# Reading a nanobody interface on an AlpA-family regulator

The surface covered by this nanobody was formed by two helices and an adjoining loop of its target, an AlpA-family transcriptional regulator from Paracoccaceae. It offered leucine and tyrosine side chains, exposed backbone groups and charges of both signs. All structures and outcomes below came from computation, and none was measured in an experiment.

Target sequence: MGKRLNFRDFREQYLGGRSRGAVYNDIAAGRLPAPLKLGGTLFFDIDEVEAHLVRLREQQEQERALRAEADAIAAARRAERAARKA

Starting nanobody: EVQLVESGGGLVQAGESLRLSCAASGSISGALTMGWYRQPPGKQREGVAAIDIVGRLYYAESVKGRFAISKANAKNTVYLQMNSLRPEDTAVYYCKVYSRGDEYWGQGTQVTVSS

Backbone model:
């Protein structure tokens, strides 16, 4: 049974009181999923929010791993150049 | 099952700083959101700040630029740094964690800001 919260309660209970405008910007930027519209009222399904954020977390972790690898390669190349000058 | 214990509250003068800590008895690494809420005297509990599983930070407009939320997953702890405190920040501050379909609340810590 998925938990659904209206726009106000979601902002207060899960986003620390983040303003309406900021949350609309988050949705537009894909940082949060689009809410459901039921009877003229917007709702967030917490299971959908969780799935969305978990997917973004996975993307973030992948990006960090790739960056760390690139940094390690660059550091190794600098050490090689320094060693050649000795 | 997660138990939360807040600490770091107290009495301070306006303009001073306090740092609140919320120690969790279990892992918080999978928490969807973690946050700080406050209940001013005679008023309803209101949101202050939150951090989500991606690491994004959220703040109520009244505290933006003055408060900073952070977490240390290795210590199972979430923090609230409160700078430039004002009398209207006086409240009982509660830690909340949402994890695995359940909400967990601390028992609260009092913050009193005198002018």
């Amino acid at each position: 049974m998925g938990k659904r919260l209206n726009f106000r309660d979601f902002r207060e209970q899960y986003l620390g009181g983040r303003s309406r405008g900021a949350v609309y910007n988050d949705i537009a930027a894909g940082r949060l999923p689009a809410p459901l519209k039921l009877g003229g009222t917007l709702f967030f399904d917490i299971d959908e929010v969780e799935a969305h954020l978990v997917r973004l977390r996975e993307q973030q972790e992948q990006e960090r791993a790739l960056r760390a690898e690139a940094d390690a390669i660059a550091a190794a190349r600098r050490a090689e150049r320094a060693a050649r000058k000795a | 099952e997660v138990q939360l214990v807040e600490s770091g509250g107290g009495l301070v003068q306006a303009g001073e700083s306090l740092r609140l800590s919320c120690a969790a008895s279990g892992s918080i690494s999978g928490a969807l959101t973690m946050g700080w809420y406050r209940q001013p005297p005679g008023k309803q509990r209101e949101g202050v700040a939150a951090i989500d599983i991606v690491g994004r930070l959220y703040y109520a407009e009244s505290v933006k630029g003055r408060f900073a939320i952070s977490k240390a997953n290795a210590k199972n702890t979430v923090y609230l740094q409160m700078n430039s405190l004002r009398p209207e920040d006086t409240a009982v501050y509660y830690c909340k964690v949402y994890s695995r379909g359940d909400e967990y609340w601390g028992q609260g810590t009092q913050v009193t800001v005198s002018s």

Numbering ran sequentially along each chain, with no antibody numbering scheme. Each step made one edit to the template, meaning the best design up to that point.

## 1. Edit V54Y

Introduced into this binder, V54Y was a large setback for predicted binding. The binder's Val54, in CDR2, had rested against target Leu53, whereas the tyrosine variant could not be placed reliably. A long aromatic side chain may have been too bulky beside this helix.

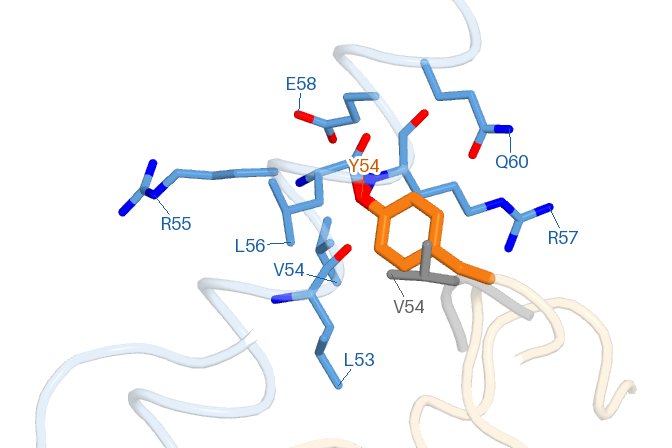
V54Y near target Leu53, Leu56 and Arg57, with the old side chain in gray, the new one in orange and target residues in blue. In every panel, a dashed line is a polar contact in that particular model; some don't hold up in repeat predictions, and the text doesn't count them.

## 2. Edit A50S

The A50S variant was predicted to bind the target far worse. Ala50 of the binder's CDR2 had touched target Leu15, and serine left the binding geometry uncertain. Its hydroxyl perhaps faced a nonpolar surface that offered no hydrogen bond to replace those with water.

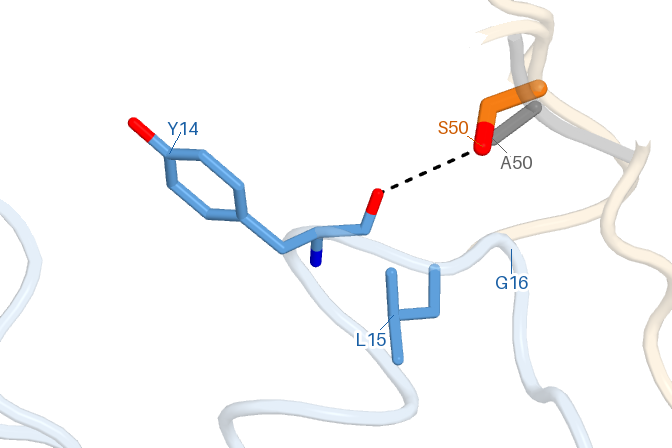
A50S beside target Tyr14, Leu15 and Gly16.

## 3. Edit Y58W

With Y58W in place, the binder was expected to hold the target much less well. Its CDR2 residue Tyr58 had lain against target Leu15 and Arg18, but no dependable arrangement emerged with tryptophan. The larger double ring may not have fitted the same space.

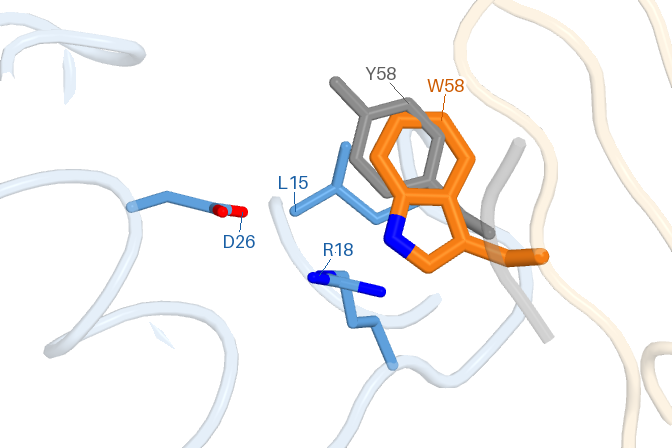
Y58W with target Leu15, Arg18 and Asp26.

## 4. Edit Y58L

When Y58L was introduced, the modelled complex was far weaker. Leucine kept a nonpolar side chain where the binder's tyrosine had met target Leu15 and Arg18, yet the variant found no convincing position. Hydrophobicity alone was apparently insufficient, perhaps because a flat ring lies better along an arginine.

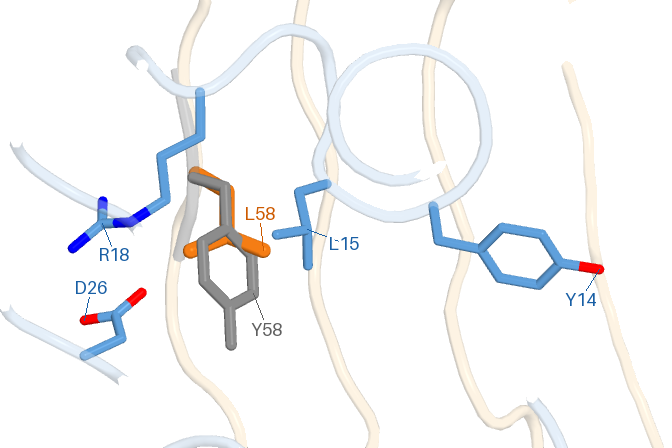
Y58L with target Tyr14, Leu15, Arg18 and Asp26.

## 5. Edit Y98D

The edit Y98D gave a looser predicted binder than the template. In the binder's CDR3, Tyr98 had contacted target Tyr14 and Ile46, while aspartate reached only Tyr14. Binder Tyr37 also lost its hydrogen bond to the backbone of target Glu12, and binder Val54 left target Leu53. A carboxylate was probably an awkward neighbor for the target's aromatic ring.

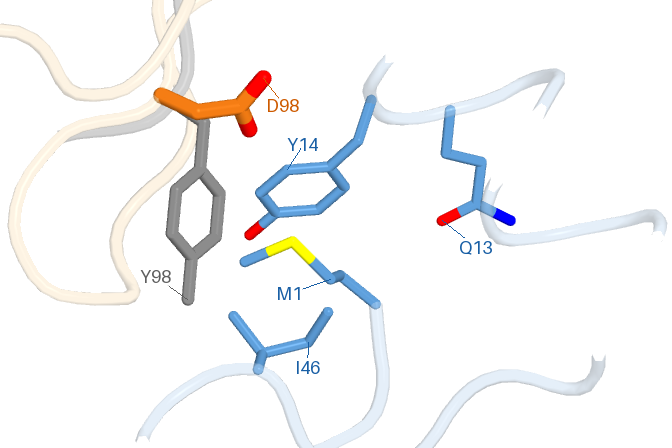
Y98D near target Gln13, Tyr14 and Ile46.

## 6. Edit T33S

Of the template and the T33S variant, the better predicted binder was the template, by a wide margin. Thr33, in the binder's CDR1, had sat against target Tyr14, and the serine variant could not be positioned with confidence. Serine retains the hydroxyl but lacks the methyl group, suggesting that threonine's branched shape mattered.

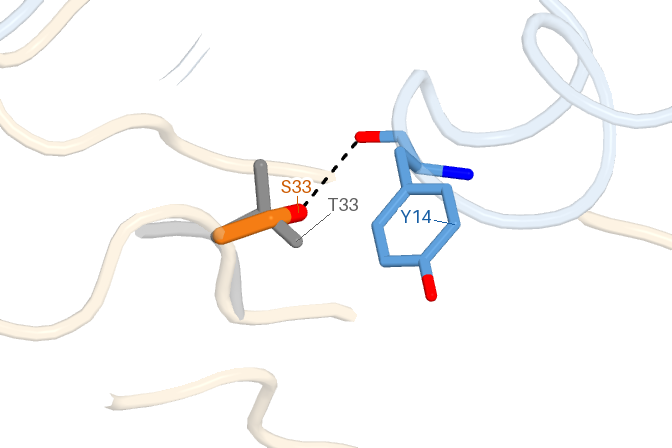
T33S beside target Tyr14.

## 7. Edit I53D

In this binder, I53D was a severe setback for computed binding. Binder Ile53, in CDR2, had leaned on target Leu53 and Arg57 and hydrogen-bonded to that arginine through its own backbone. Aspartate might in principle pair with the arginine, but no trustworthy complex resulted. Trading nonpolar contact for a charge beside leucine was the likely cost.

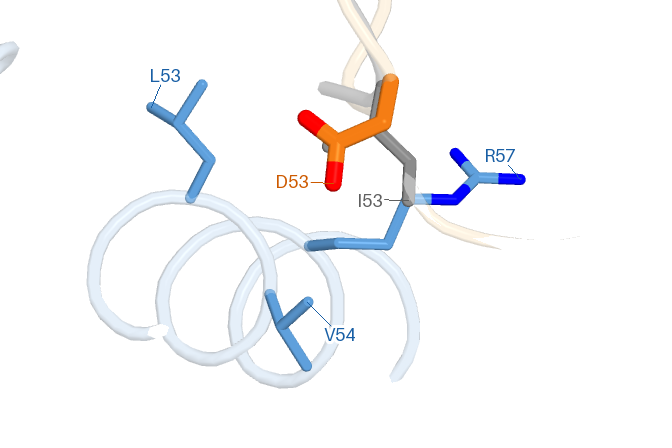
I53D, laid onto the template's pose, with target Leu53, Val54 and Arg57.

## 8. Edit K96E

The K96E variant bound the target much worse in the prediction. Lys96 of the binder's CDR3 had donated a hydrogen bond to the backbone of target Gln13, and with glutamate the binding mode was unresolved. Glutamate is shorter, oppositely charged and unable to donate to a carbonyl, any of which could have contributed.

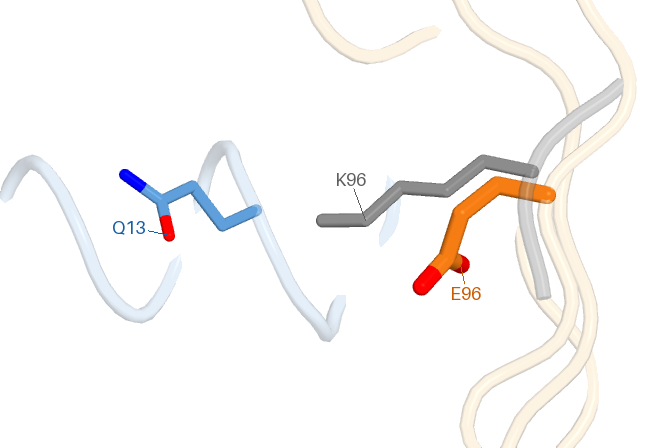
K96E near target Gln13.

## 9. Edit T33A

With T33A in place, the binder's expected affinity fell sharply. Alanine removed both branches of the threonine that had met target Tyr14, and no reliable placement was found. As with serine, the smaller side chain probably left that ring poorly covered.

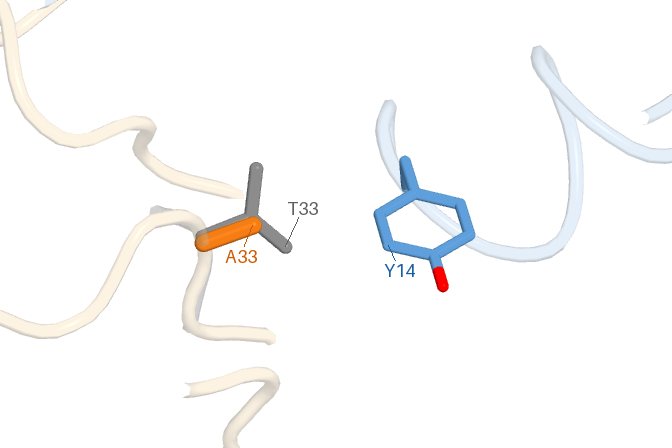
T33A, laid onto the template's pose, beside target Tyr14.

## 10. Edit L32A

When L32A was introduced, the predicted complex was weaker. The binder's Leu32, in CDR1, had spanned target Glu50 and Leu53, which lie about one helical turn apart. The alanine variant's position was uncertain, plausibly because a lone methyl group could not cover that stretch.

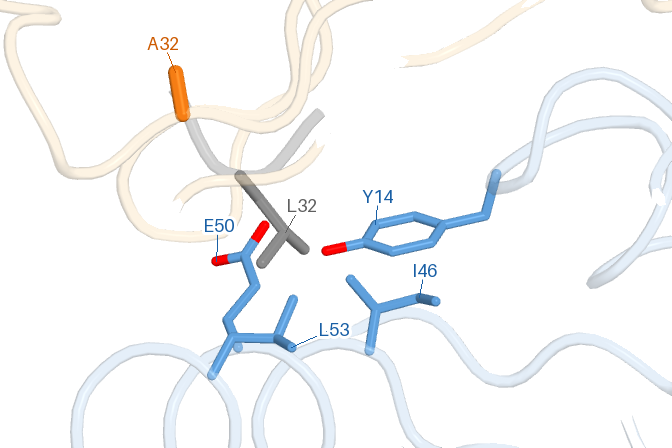
L32A with target Tyr14, Ile46, Glu50 and Leu53.

## 11. Edit L57W

The edit L57W produced a binder computed to be looser than the template. Leu57 of the binder's CDR2 had only grazed target Arg18, and tryptophan did no more. The contacts did not explain the decline.

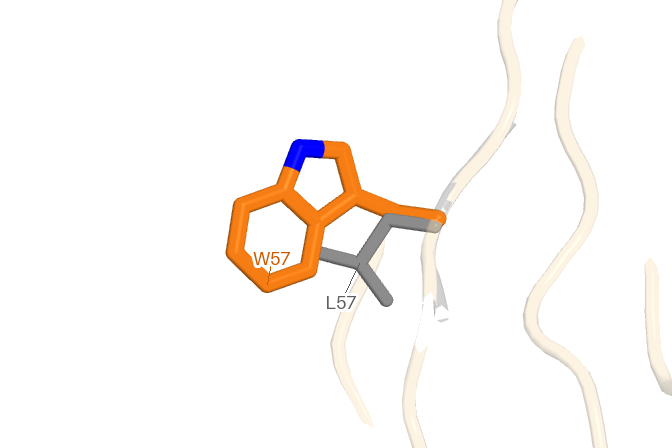
L57W, with no target residue close enough to be drawn.

## 12. Edit Y58V

Between the template and the Y58V variant, the prediction strongly favored the template. Valine offered far less reach than the binder's tyrosine toward target Leu15 and Arg18, and the complex had no well-defined geometry. Taken with tryptophan and leucine, this suggested a site matched to tyrosine's size and shape, although the role of its hydroxyl remained untested.

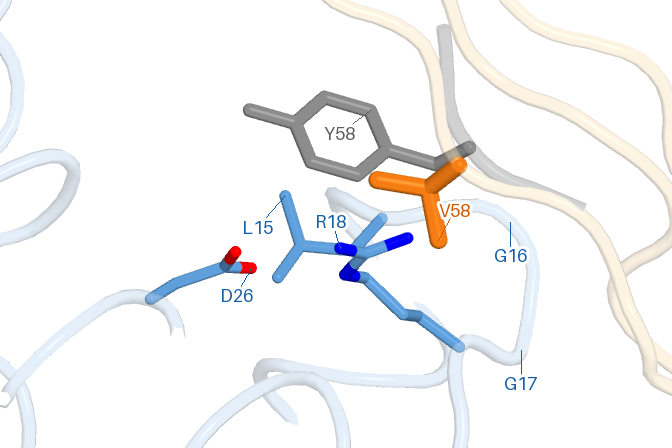
Y58V, laid onto the template's pose, near target Leu15, Arg18 and Asp26.

## 13. Edit K96V

Introducing K96V was a major setback for modelled binding. Valine could not replace the binder lysine's hydrogen bond to the backbone of target Gln13, and the variant did not dock convincingly. Since a neutral replacement fared badly too, glutamate's negative charge was unlikely to be the whole explanation. Lysine's length or positive charge seemed to matter.

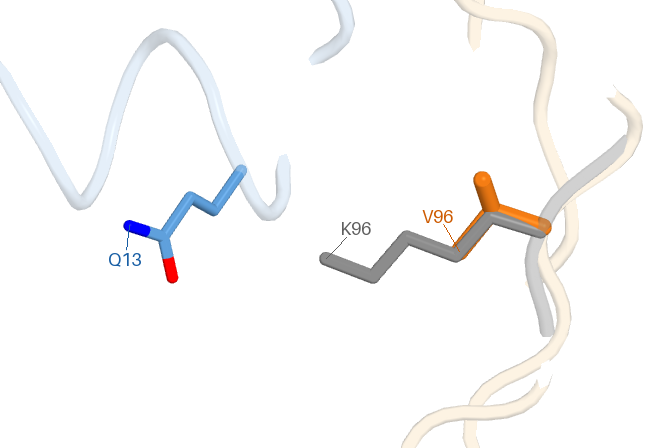
K96V, laid onto the template's pose, near target Gln13.

## 14. Edit Y98P

The Y98P variant was predicted to bind the target better, and it became the template. Binder Pro98 kept the tyrosine's contact with target Tyr14 but gave up Ile46. Elsewhere, binder Leu32 left target Leu53, binder Lys96 lost its bond to the backbone of target Gln13, and binder Glu103 lost its salt bridge with target Lys3.

These losses did not explain the gain. Proline restricts the backbone and can stack against aromatic rings, so it may have steadied CDR3 or suited target Tyr14. Aspartate had also lost the contact with target Ile46, so the opposite outcomes probably reflected the nature of the incoming residue.

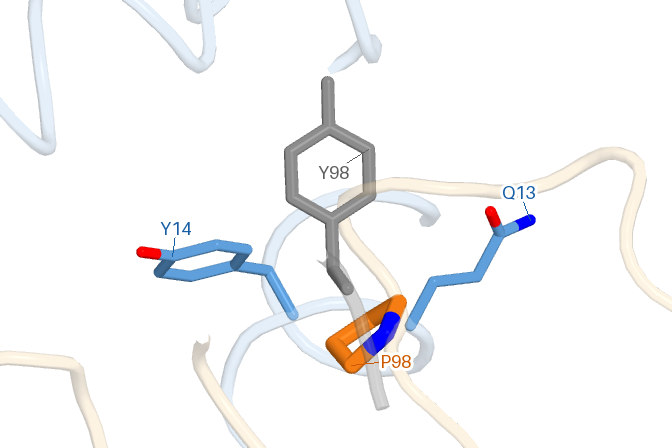
Y98P near target Gln13 and Tyr14, with the old binder laid onto the new pose.

## 15. Edit T33L

With T33L added to the Y98P template, the binder was expected to hold the target less well. In this template, binder Thr33 both touched target Tyr14 and hydrogen-bonded to it, whereas leucine kept only the nonpolar contact. Binder Leu32 gained contact with target Val54, and binder Ile53 with target Arg57, but the binder's own Val54 left target Leu53.

Serine had offered a hydroxyl with less bulk, leucine bulk without a hydroxyl, and alanine neither. Threonine probably suited the site by combining a compact branch with a hydrogen-bonding group.

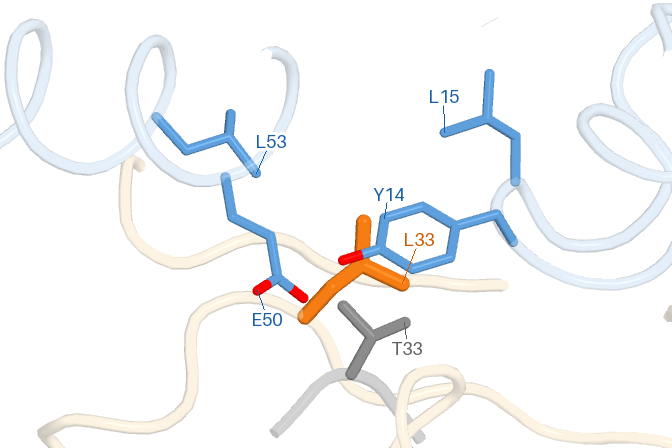
T33L with target Tyr14, Leu15, Glu50 and Leu53.

## 16. Edit R56G

When R56G was introduced into the Y98P template, the modelled complex was tighter, and the edit was kept. Arg56 of the binder's CDR2 had formed a salt bridge with target Asp26 and lain against target Arg31, but this put its positive charge close to both Arg31 and target Arg18. Glycine made no lasting contact with the target.

Elsewhere, the backbone of binder Val54 gained a hydrogen bond to target Gln60, binder Glu61 gained one to target Ser19, and binder Lys96 recovered its bond to the backbone of target Gln13. The backbone of binder Gly47 lost its bond to target Glu12. Relief from repulsion may have outweighed the lost salt bridge, though glycine's flexibility could also have let CDR2 settle differently.

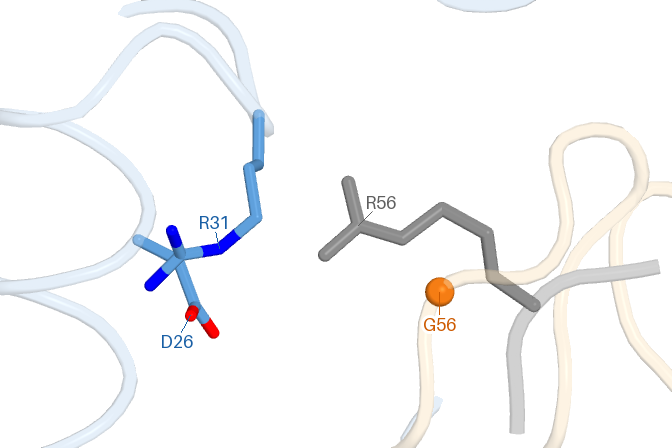
R56G near target Asp26 and Arg31.

## What the predictions favored

The best design carried Y98P and R56G. It was predicted to bind far better than the starting nanobody, with moderate confidence in its modelled interface.

Final nanobody: EVQLVESGGGLVQAGESLRLSCAASGSISGALTMGWYRQPPGKQREGVAAIDIVGGLYYAESVKGRFAISKANAKNTVYLQMNSLRPEDTAVYYCKVPSRGDEYWGQGTQVTVSS

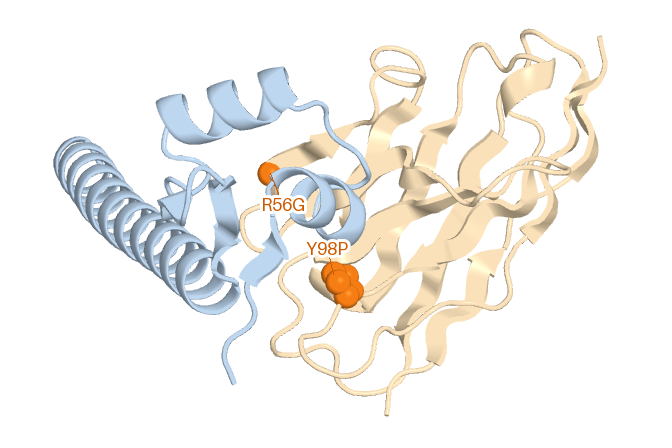
The whole final complex, with the target in pale blue, the binder in pale orange and the side chains that differ from the start as orange spheres.

The predictions favored closely fitted side chains around target Tyr14 and Leu15. Binder Thr33 and Pro98 met the tyrosine, with Leu32 bridging from it to target Val49 and Glu50. Binder Ala50 and Tyr58 met the leucine, and Tyr58 also reached target Arg18. Along the helix bearing target Leu53, the favored binder residues were the branched, nonpolar Ile53 and Val54.

Polar contacts completed the interface. Binder Lys96 was preferred to both replacements and bonded to the backbone of target Gln13. Binder Tyr37 bonded to the backbone of target Glu12 and Gln13, and binder Arg100 formed salt bridges with target Asp47 and Glu50, although neither binder position was tested.

On the binder, the predictions argued against acidic residues at 53, 96 and 98, serine at 50, large aromatics at 54 and 57, shortening Leu32, and every replacement tried for Thr33 or Tyr58. They also favored glycine over arginine at 56, where a positive charge faced target Arg18 and Arg31.